The starting design was a 94-residue, three-helix minibinder against the intracellular domain-containing protein of the magnesium transporter MgtE from Oscillospiraceae (the target shown may be one domain of it). Every structure and binding outcome here was computed, and nothing was measured.

Target: MDENTKRMMEQLKADPAALRQLMQSRDGQALMQALTRPDNGAGLQRAMQSAMHGDMNVMAELVGRVAQSPEGAALMERVSQRLQK

Starting design: MSKKEELDYYKQKFLVGVAIVYGAVVMKAKKYGGEKAEEYKERAFEIMKDAIKRVADAPEEGKLEEIFEAFKEFTKKMMALINEILKAYEEANS

Here is the predicted structure of the unmutated complex.
Amino acid sequence: MDENTKRMMEQLKADPAALRQLMQSRDGQALMQALTRPDNGAGLQRAMQSAMHGDMNVMAELVGRVAQSPEGAALMERVSQRLQK
Amino acid sequence: MSKKEELDYYKQKFLVGVAIVYGAVVMKAKKYGGEKAEEYKERAFEIMKDAIKRVADAPEEGKLEEIFEAFKEFTKKMMALINEILKAYEEANS
């Protein structure tokens, strides 16, 4: 068994299903696009870099702006309903 | 995909996934949180911060496994928070 196959099996054991399920879902894909669309992803990239350095405010502002749109709000409502179950 | 590229891929997916879930929880806090809405939003922010810090602080060796464990724990905490928000709302409006 090669190292890539072994690593892939170990990743599945570490419970990748929740992250994979969210990111592969229709709503997850739509929210990803909503986060990137305004500036071709520049704002999202800045927010991710700031978050990795301990500043979550840029990410919180970006998410808040997406949530103010009718489309973004509807998508986030559907995601939150999945989390209730 | 190289080991570095694989790690970068999953770091990006982790950060986006955390952001999406955070946004969903903040929406619930605003809609159902009442006078505690700001408290719930602050708790959601701290849960997101802790999850990202856990990954940022993890050593390069084993960081991919830490990403998956951090997201699992993050999701569990956010599910618990949503349920707390909704339970309090239902009790206040029953």

The binder's first helix lay across a methionine-rich, largely helical surface, with V16 on target M23 and M32, I20 on target L22, L31 and V79, and K28 in a salt bridge with target E77. The second helix covered the region around target M52 and M56, while the third reached target L19 at one end and L83 and Q84 at the other. Each mutant was compared with the parent sequence, meaning the best design up to that point. Replacements always refer to binder residues.

The mutant with E6D and A56L ranked far worse. A56 had rested against target M52, while E6 only grazed target Q11. Leucine may have been too bulky there, but no reliable pose was obtained to check this.

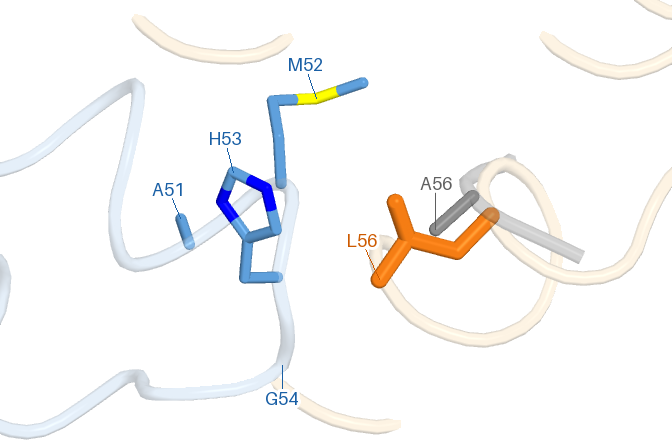
A56L beside target A51, M52, H53 and G54, with the old side chain in gray, the new one in orange and target residues in blue. These views use one predicted model apiece and draw its polar contacts as dashes; the text goes by what most predictions agree on, which may be fewer bonds.

Y10N with Y22I was predicted to bind worse. Y22 had lain against target A60 and V63, whereas Y10 hardly reached target Q11. Both replacements removed an aromatic ring, and a shorter isoleucine might not have spanned the same gap, though the mutant's placement was uncertain.

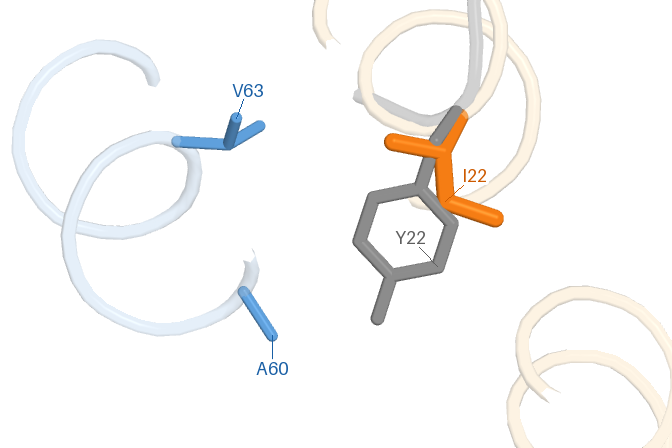
Y22I, laid onto the earlier design's pose, with target A60 and V63.

Combining M48I and F71M also gave a worse rank, without a dependable pose. Binder M48 had brushed target M56 and M59, and F71 had sat on target L19. Trading a rigid ring for a flexible methionine could have loosened that patch.

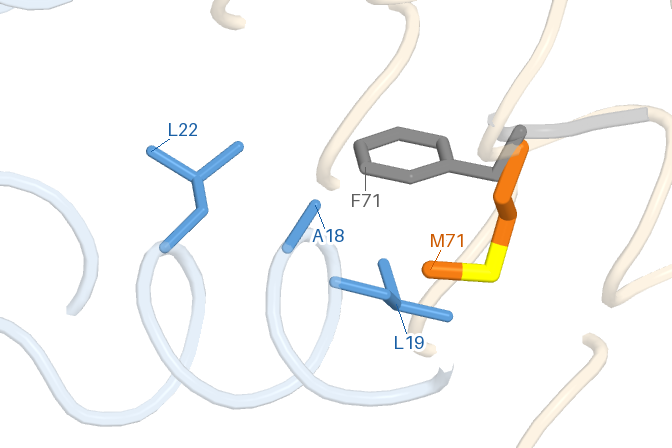
F71M, laid onto the earlier design's pose, with target A18, L19 and L22.

F14H plus A56G ranked worse and could not be placed with confidence. F14 had been in marginal contact with target L19, and histidine made that spot more polar. Glycine removed the methyl group that met target M52 and tends to weaken helices, so either replacement could have mattered.

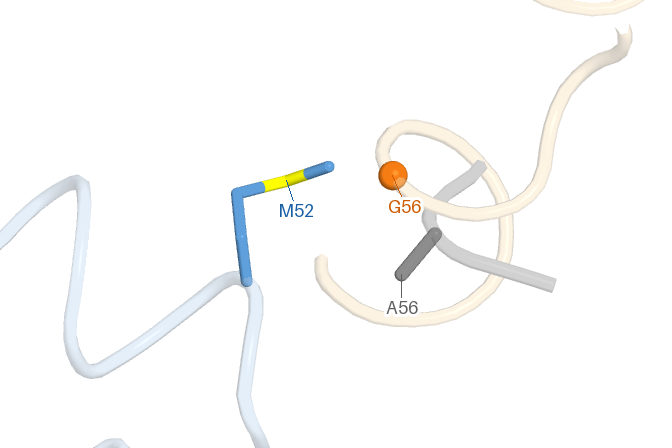
A56G, laid onto the earlier design's pose, with target M52.

With K28R and M79F, predicted binding was worse. Besides pairing with target E77, K28 had touched S80 and hydrogen-bonded to Q84, while binder M79 leaned on target L83. Arginine kept the charge and phenylalanine stayed hydrophobic, but both were bulkier. The pose was too uncertain to show whether that was the problem.

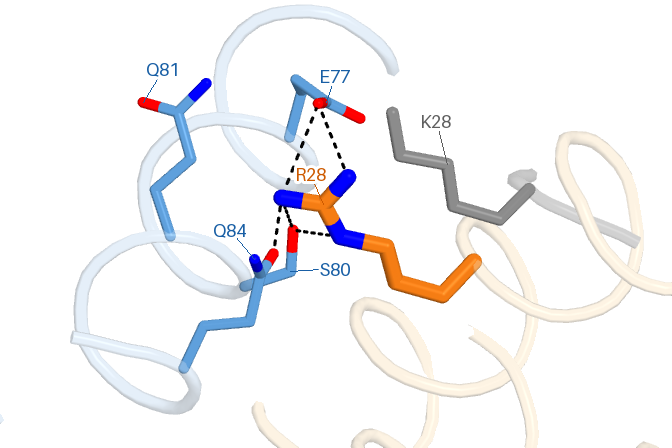
K28R with target E77, S80, Q81 and Q84.

V21A together with V25K ranked far worse, with no convincing pose. V21 had packed against target L83, and V25 had just reached it. Shrinking one valine and putting a charge in place of the other plausibly left that leucine poorly covered.

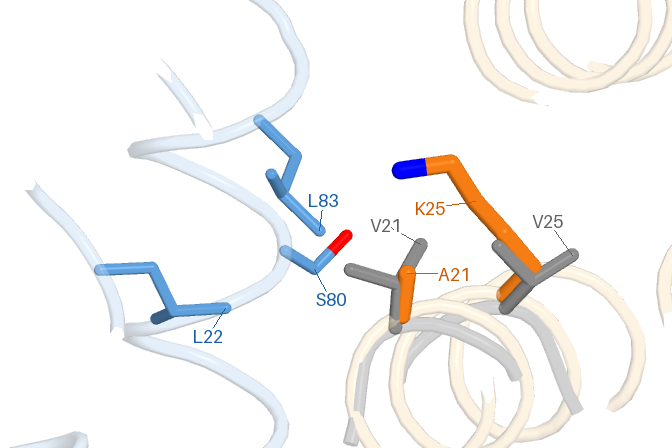
V21A and V25K with target L22, S80 and L83.

The triple mutant Y10Q, A19K and F45W was predicted to bind far worse. Y10 had been peripheral, but A19 had sat against target M59 and F45 against target M56, N57 and A60. A lysine on a hydrophobic contact or an enlarged ring could each have disrupted the fit, and the uncertain pose left the cause open.

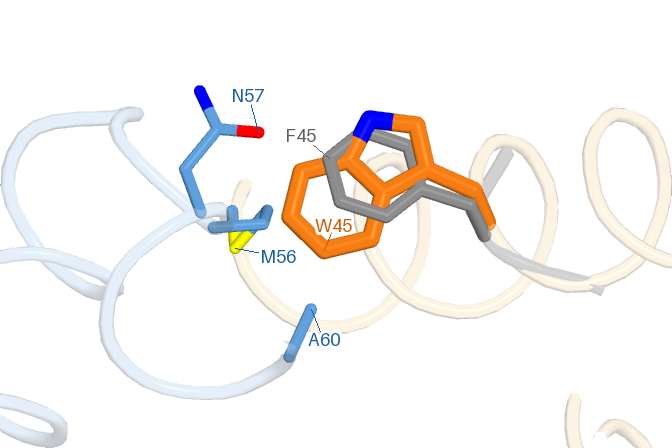
F45W, laid onto the earlier design's pose, with target M56, N57 and A60.

Pairing I20R with F68V produced a far worse rank and no trustworthy pose. I20 had been nestled among target L22, L31 and V79, where a charged arginine would probably be costly to bury. Valine also offered less surface than F68 had presented to target Q11, A14 and P16.

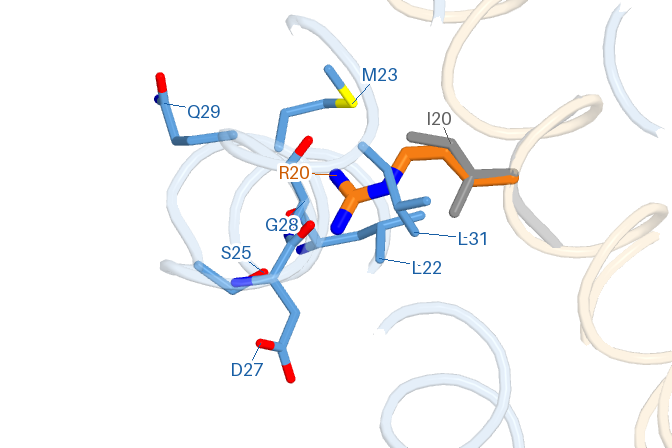
I20R, laid onto the earlier design's pose, with target L22, M23, S25, D27, G28, Q29 and L31.

V21Y, E65A and F71Y together ranked about the same as the parent sequence. Y21 still met target L83, Y71 still met target L19, and position 65 had no steady contact either way. Small gains, such as F68 on target L12, came with losses, such as A24 on target V79. Both sites apparently had room for tyrosine, but the replacements were not kept.

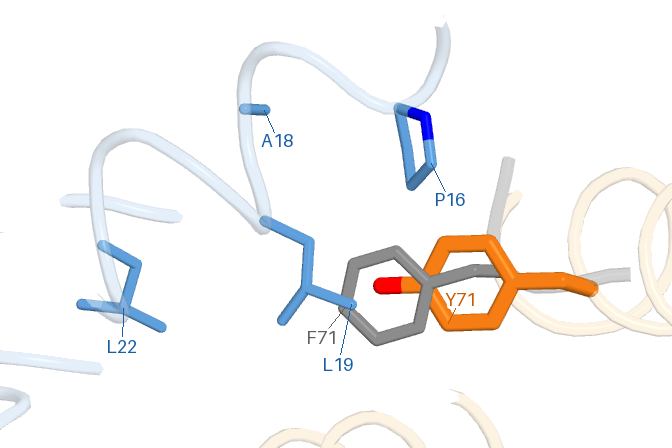
F71Y with target P16, A18, L19 and L22.

Predicted binding was worse for Q12L with K72L. Q12 had touched target M48, and K72 had lain against target D15. Leucine gave up a positive charge beside that aspartate, a possible cost, although no reliable pose was available to confirm it.

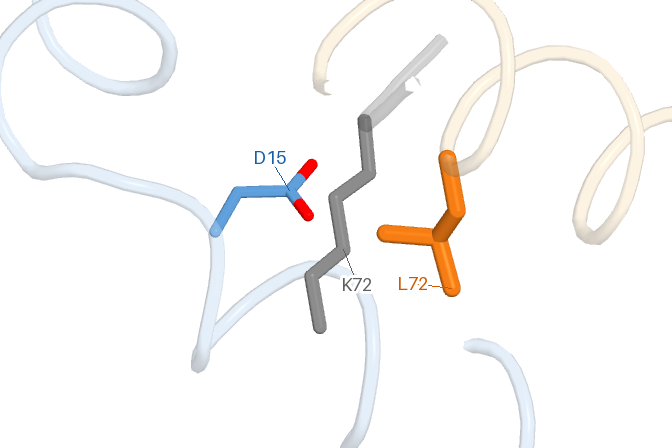
K72L with target D15.

The mutant carrying L15K and M79K ranked far better. L15 had lain on target M48 and M52, whereas K15 packed against L44 and M48 and hydrogen-bonded to Q45. K79 kept methionine's contact with target L83 and added a hydrogen bond to the backbone of target K85. Lysine probably suited these sites because its carbon chain can cover hydrophobic residues while its amine reaches a polar partner.

Nearby contacts shifted too. Binder Y10 gained target L19, K13 gained M32 and V18 gained M48, while Q12 left target M48, Y22 left A60 and F45 left N57. Both lysines were carried forward in the new parent sequence.

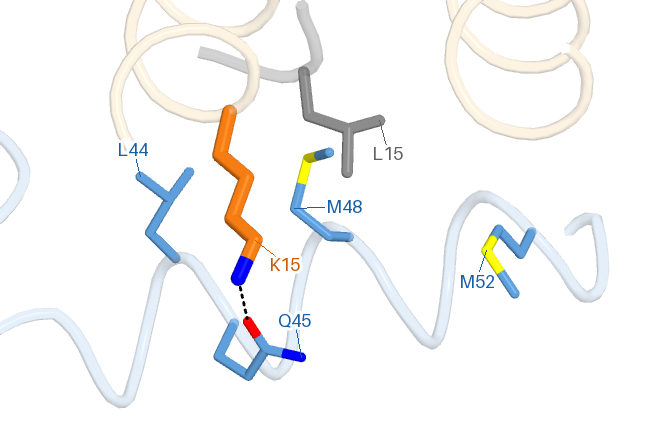
L15K with target L44, Q45, M48 and M52.

Y10S, V21Q and K49R in combination ranked worse. Y10 had by now been resting on target L19 and hydrogen-bonding to R20, and serine kept neither contact. Q21 still touched target L83, while R49 turned a glancing contact into packing on target G54 and a hydrogen bond to the M52 backbone. That gain may have been outweighed by the missing ring and by lost contacts with target M32, V79 and S80.

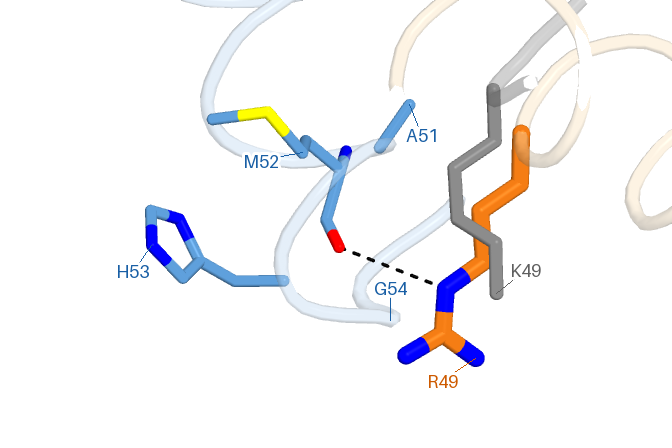
K49R with target A51, M52, H53 and G54.

For E42R, F45Y and A56P, the prediction was far worse binding. R42 lost the contact E42 had made with target M56, and P56 lost alanine's light touch on target M52. Y45 added hydrogen bonds to the backbone of target A51 and G54, though it no longer packed on D55. Proline may have distorted the second helix, and the first helix also lost contacts with target L19, L35 and L44.

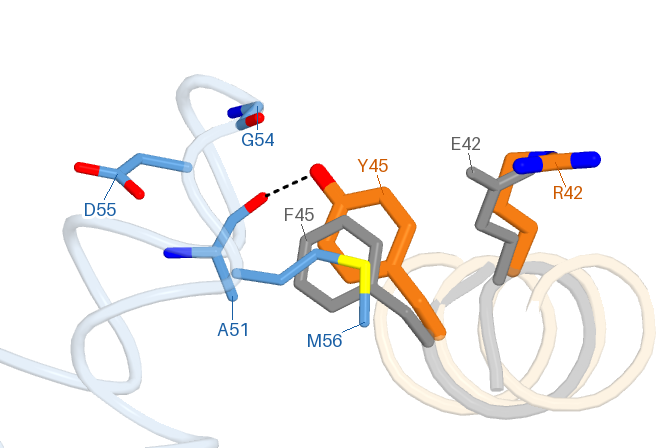
F45Y and E42R with target A51, G54, D55 and M56.

Y10W, A24V and E73D yielded a mutant that ranked better. W10 gave up tyrosine's hydrogen bond to target R20 but spread over L19, R20 and M23. V24 kept target V79 and S80 and added M76, while position 73 had no steady contact before or after. The added hydrophobic coverage was the likely benefit, although no single replacement could be credited. Binder I20, M27 and K28 lost touch with target V79, A73 and S80, respectively. All three replacements passed into the parent sequence.

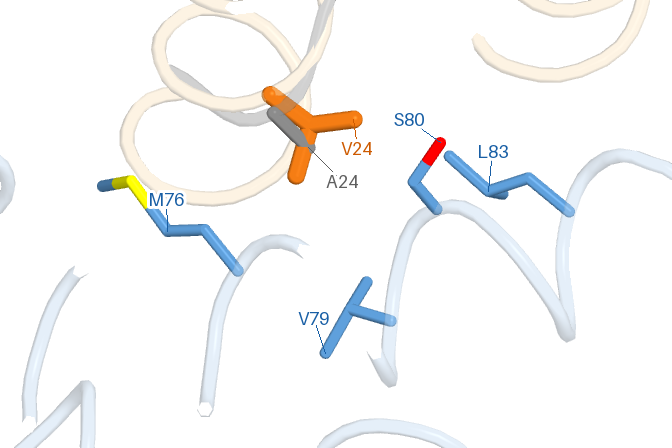
A24V with target M76, V79, S80 and L83.

V16Q with K79M ranked worse, and the binder adopted a different pose. V16 had been seated among target M23, M32 and L44, but Q16 lay by V63 and M76 and hydrogen-bonded to S80. Position 79 left target L83, Q84 and K85 for M48 and M52. Since the original pose had formed with M79 in the starting design, the polar glutamine was the likelier cause of the move.

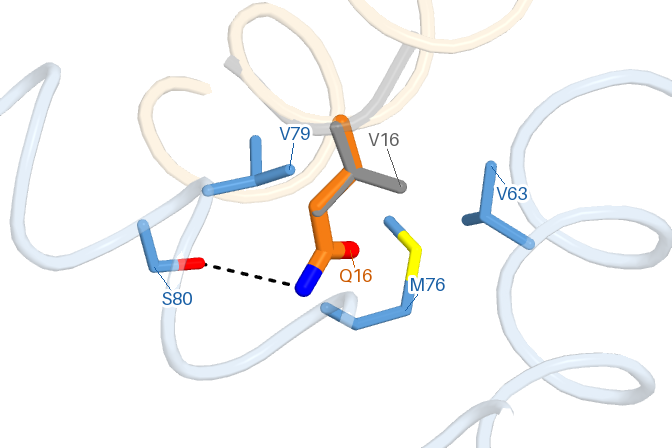
V16Q, with the old binder laid onto the new pose, beside target V63, M76, V79 and S80.

K15L with K30R was predicted to bind far worse. L15 returned to target M48 and M52, giving up L44 and the hydrogen bond to Q45, while R30 merely grazed target Q68. Binder Q12, Y22 and F45 regained their starting contacts, but W10 lost target M23, I20 lost L22 and Y22 lost M59. This suggested that K15 helped set the binder's register and had contributed much of the earlier gain, though K30R prevented a clean test.

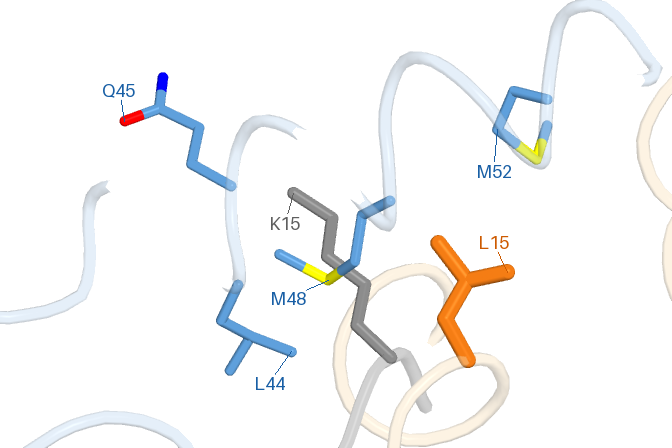
K15L with target L44, Q45, M48 and M52.

The best design overall therefore carried Y10W, L15K, A24V, E73D and M79K. It ranked far better than the start and had a confidently predicted interface.

Final design: MSKKEELDYWKQKFKVGVAIVYGVVVMKAKKYGGEKAEEYKERAFEIMKDAIKRVADAPEEGKLEEIFEAFKDFTKKMKALINEILKAYEEANS

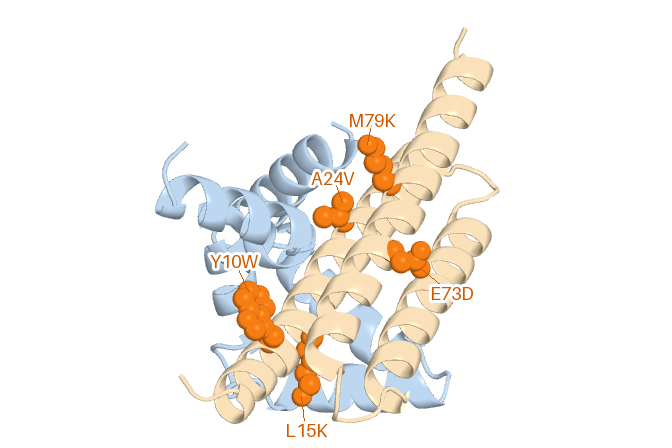
The whole final complex, with the target in pale blue, the binder in pale orange and side chains that differ from the start as orange spheres.

For this target, the predictions favored a hydrophobic first helix: a large aromatic at 10 over target L19, R20 and M23, aliphatic residues at 16 and 20 against target M23, M32, L22 and L31, alanine at 19 and tyrosine at 22 by target M59, and valine at 24 against target M76 and V79. Phenylalanines at 45, 68 and 71 extended the interface, with tyrosine tolerated at 21 and 71. Lysines suited the sites with a polar partner in reach, above all 15 by target Q45, along with 28 by target E77 and 79 by the K85 backbone.

The predictions argued against polar or charged residues at 16, 19 and 20, small polar residues at 10, leucine at 15, and leucine, glycine or proline at 56. Those replacements were all made alongside others, so the overall pattern was firmer than the case against any one of them.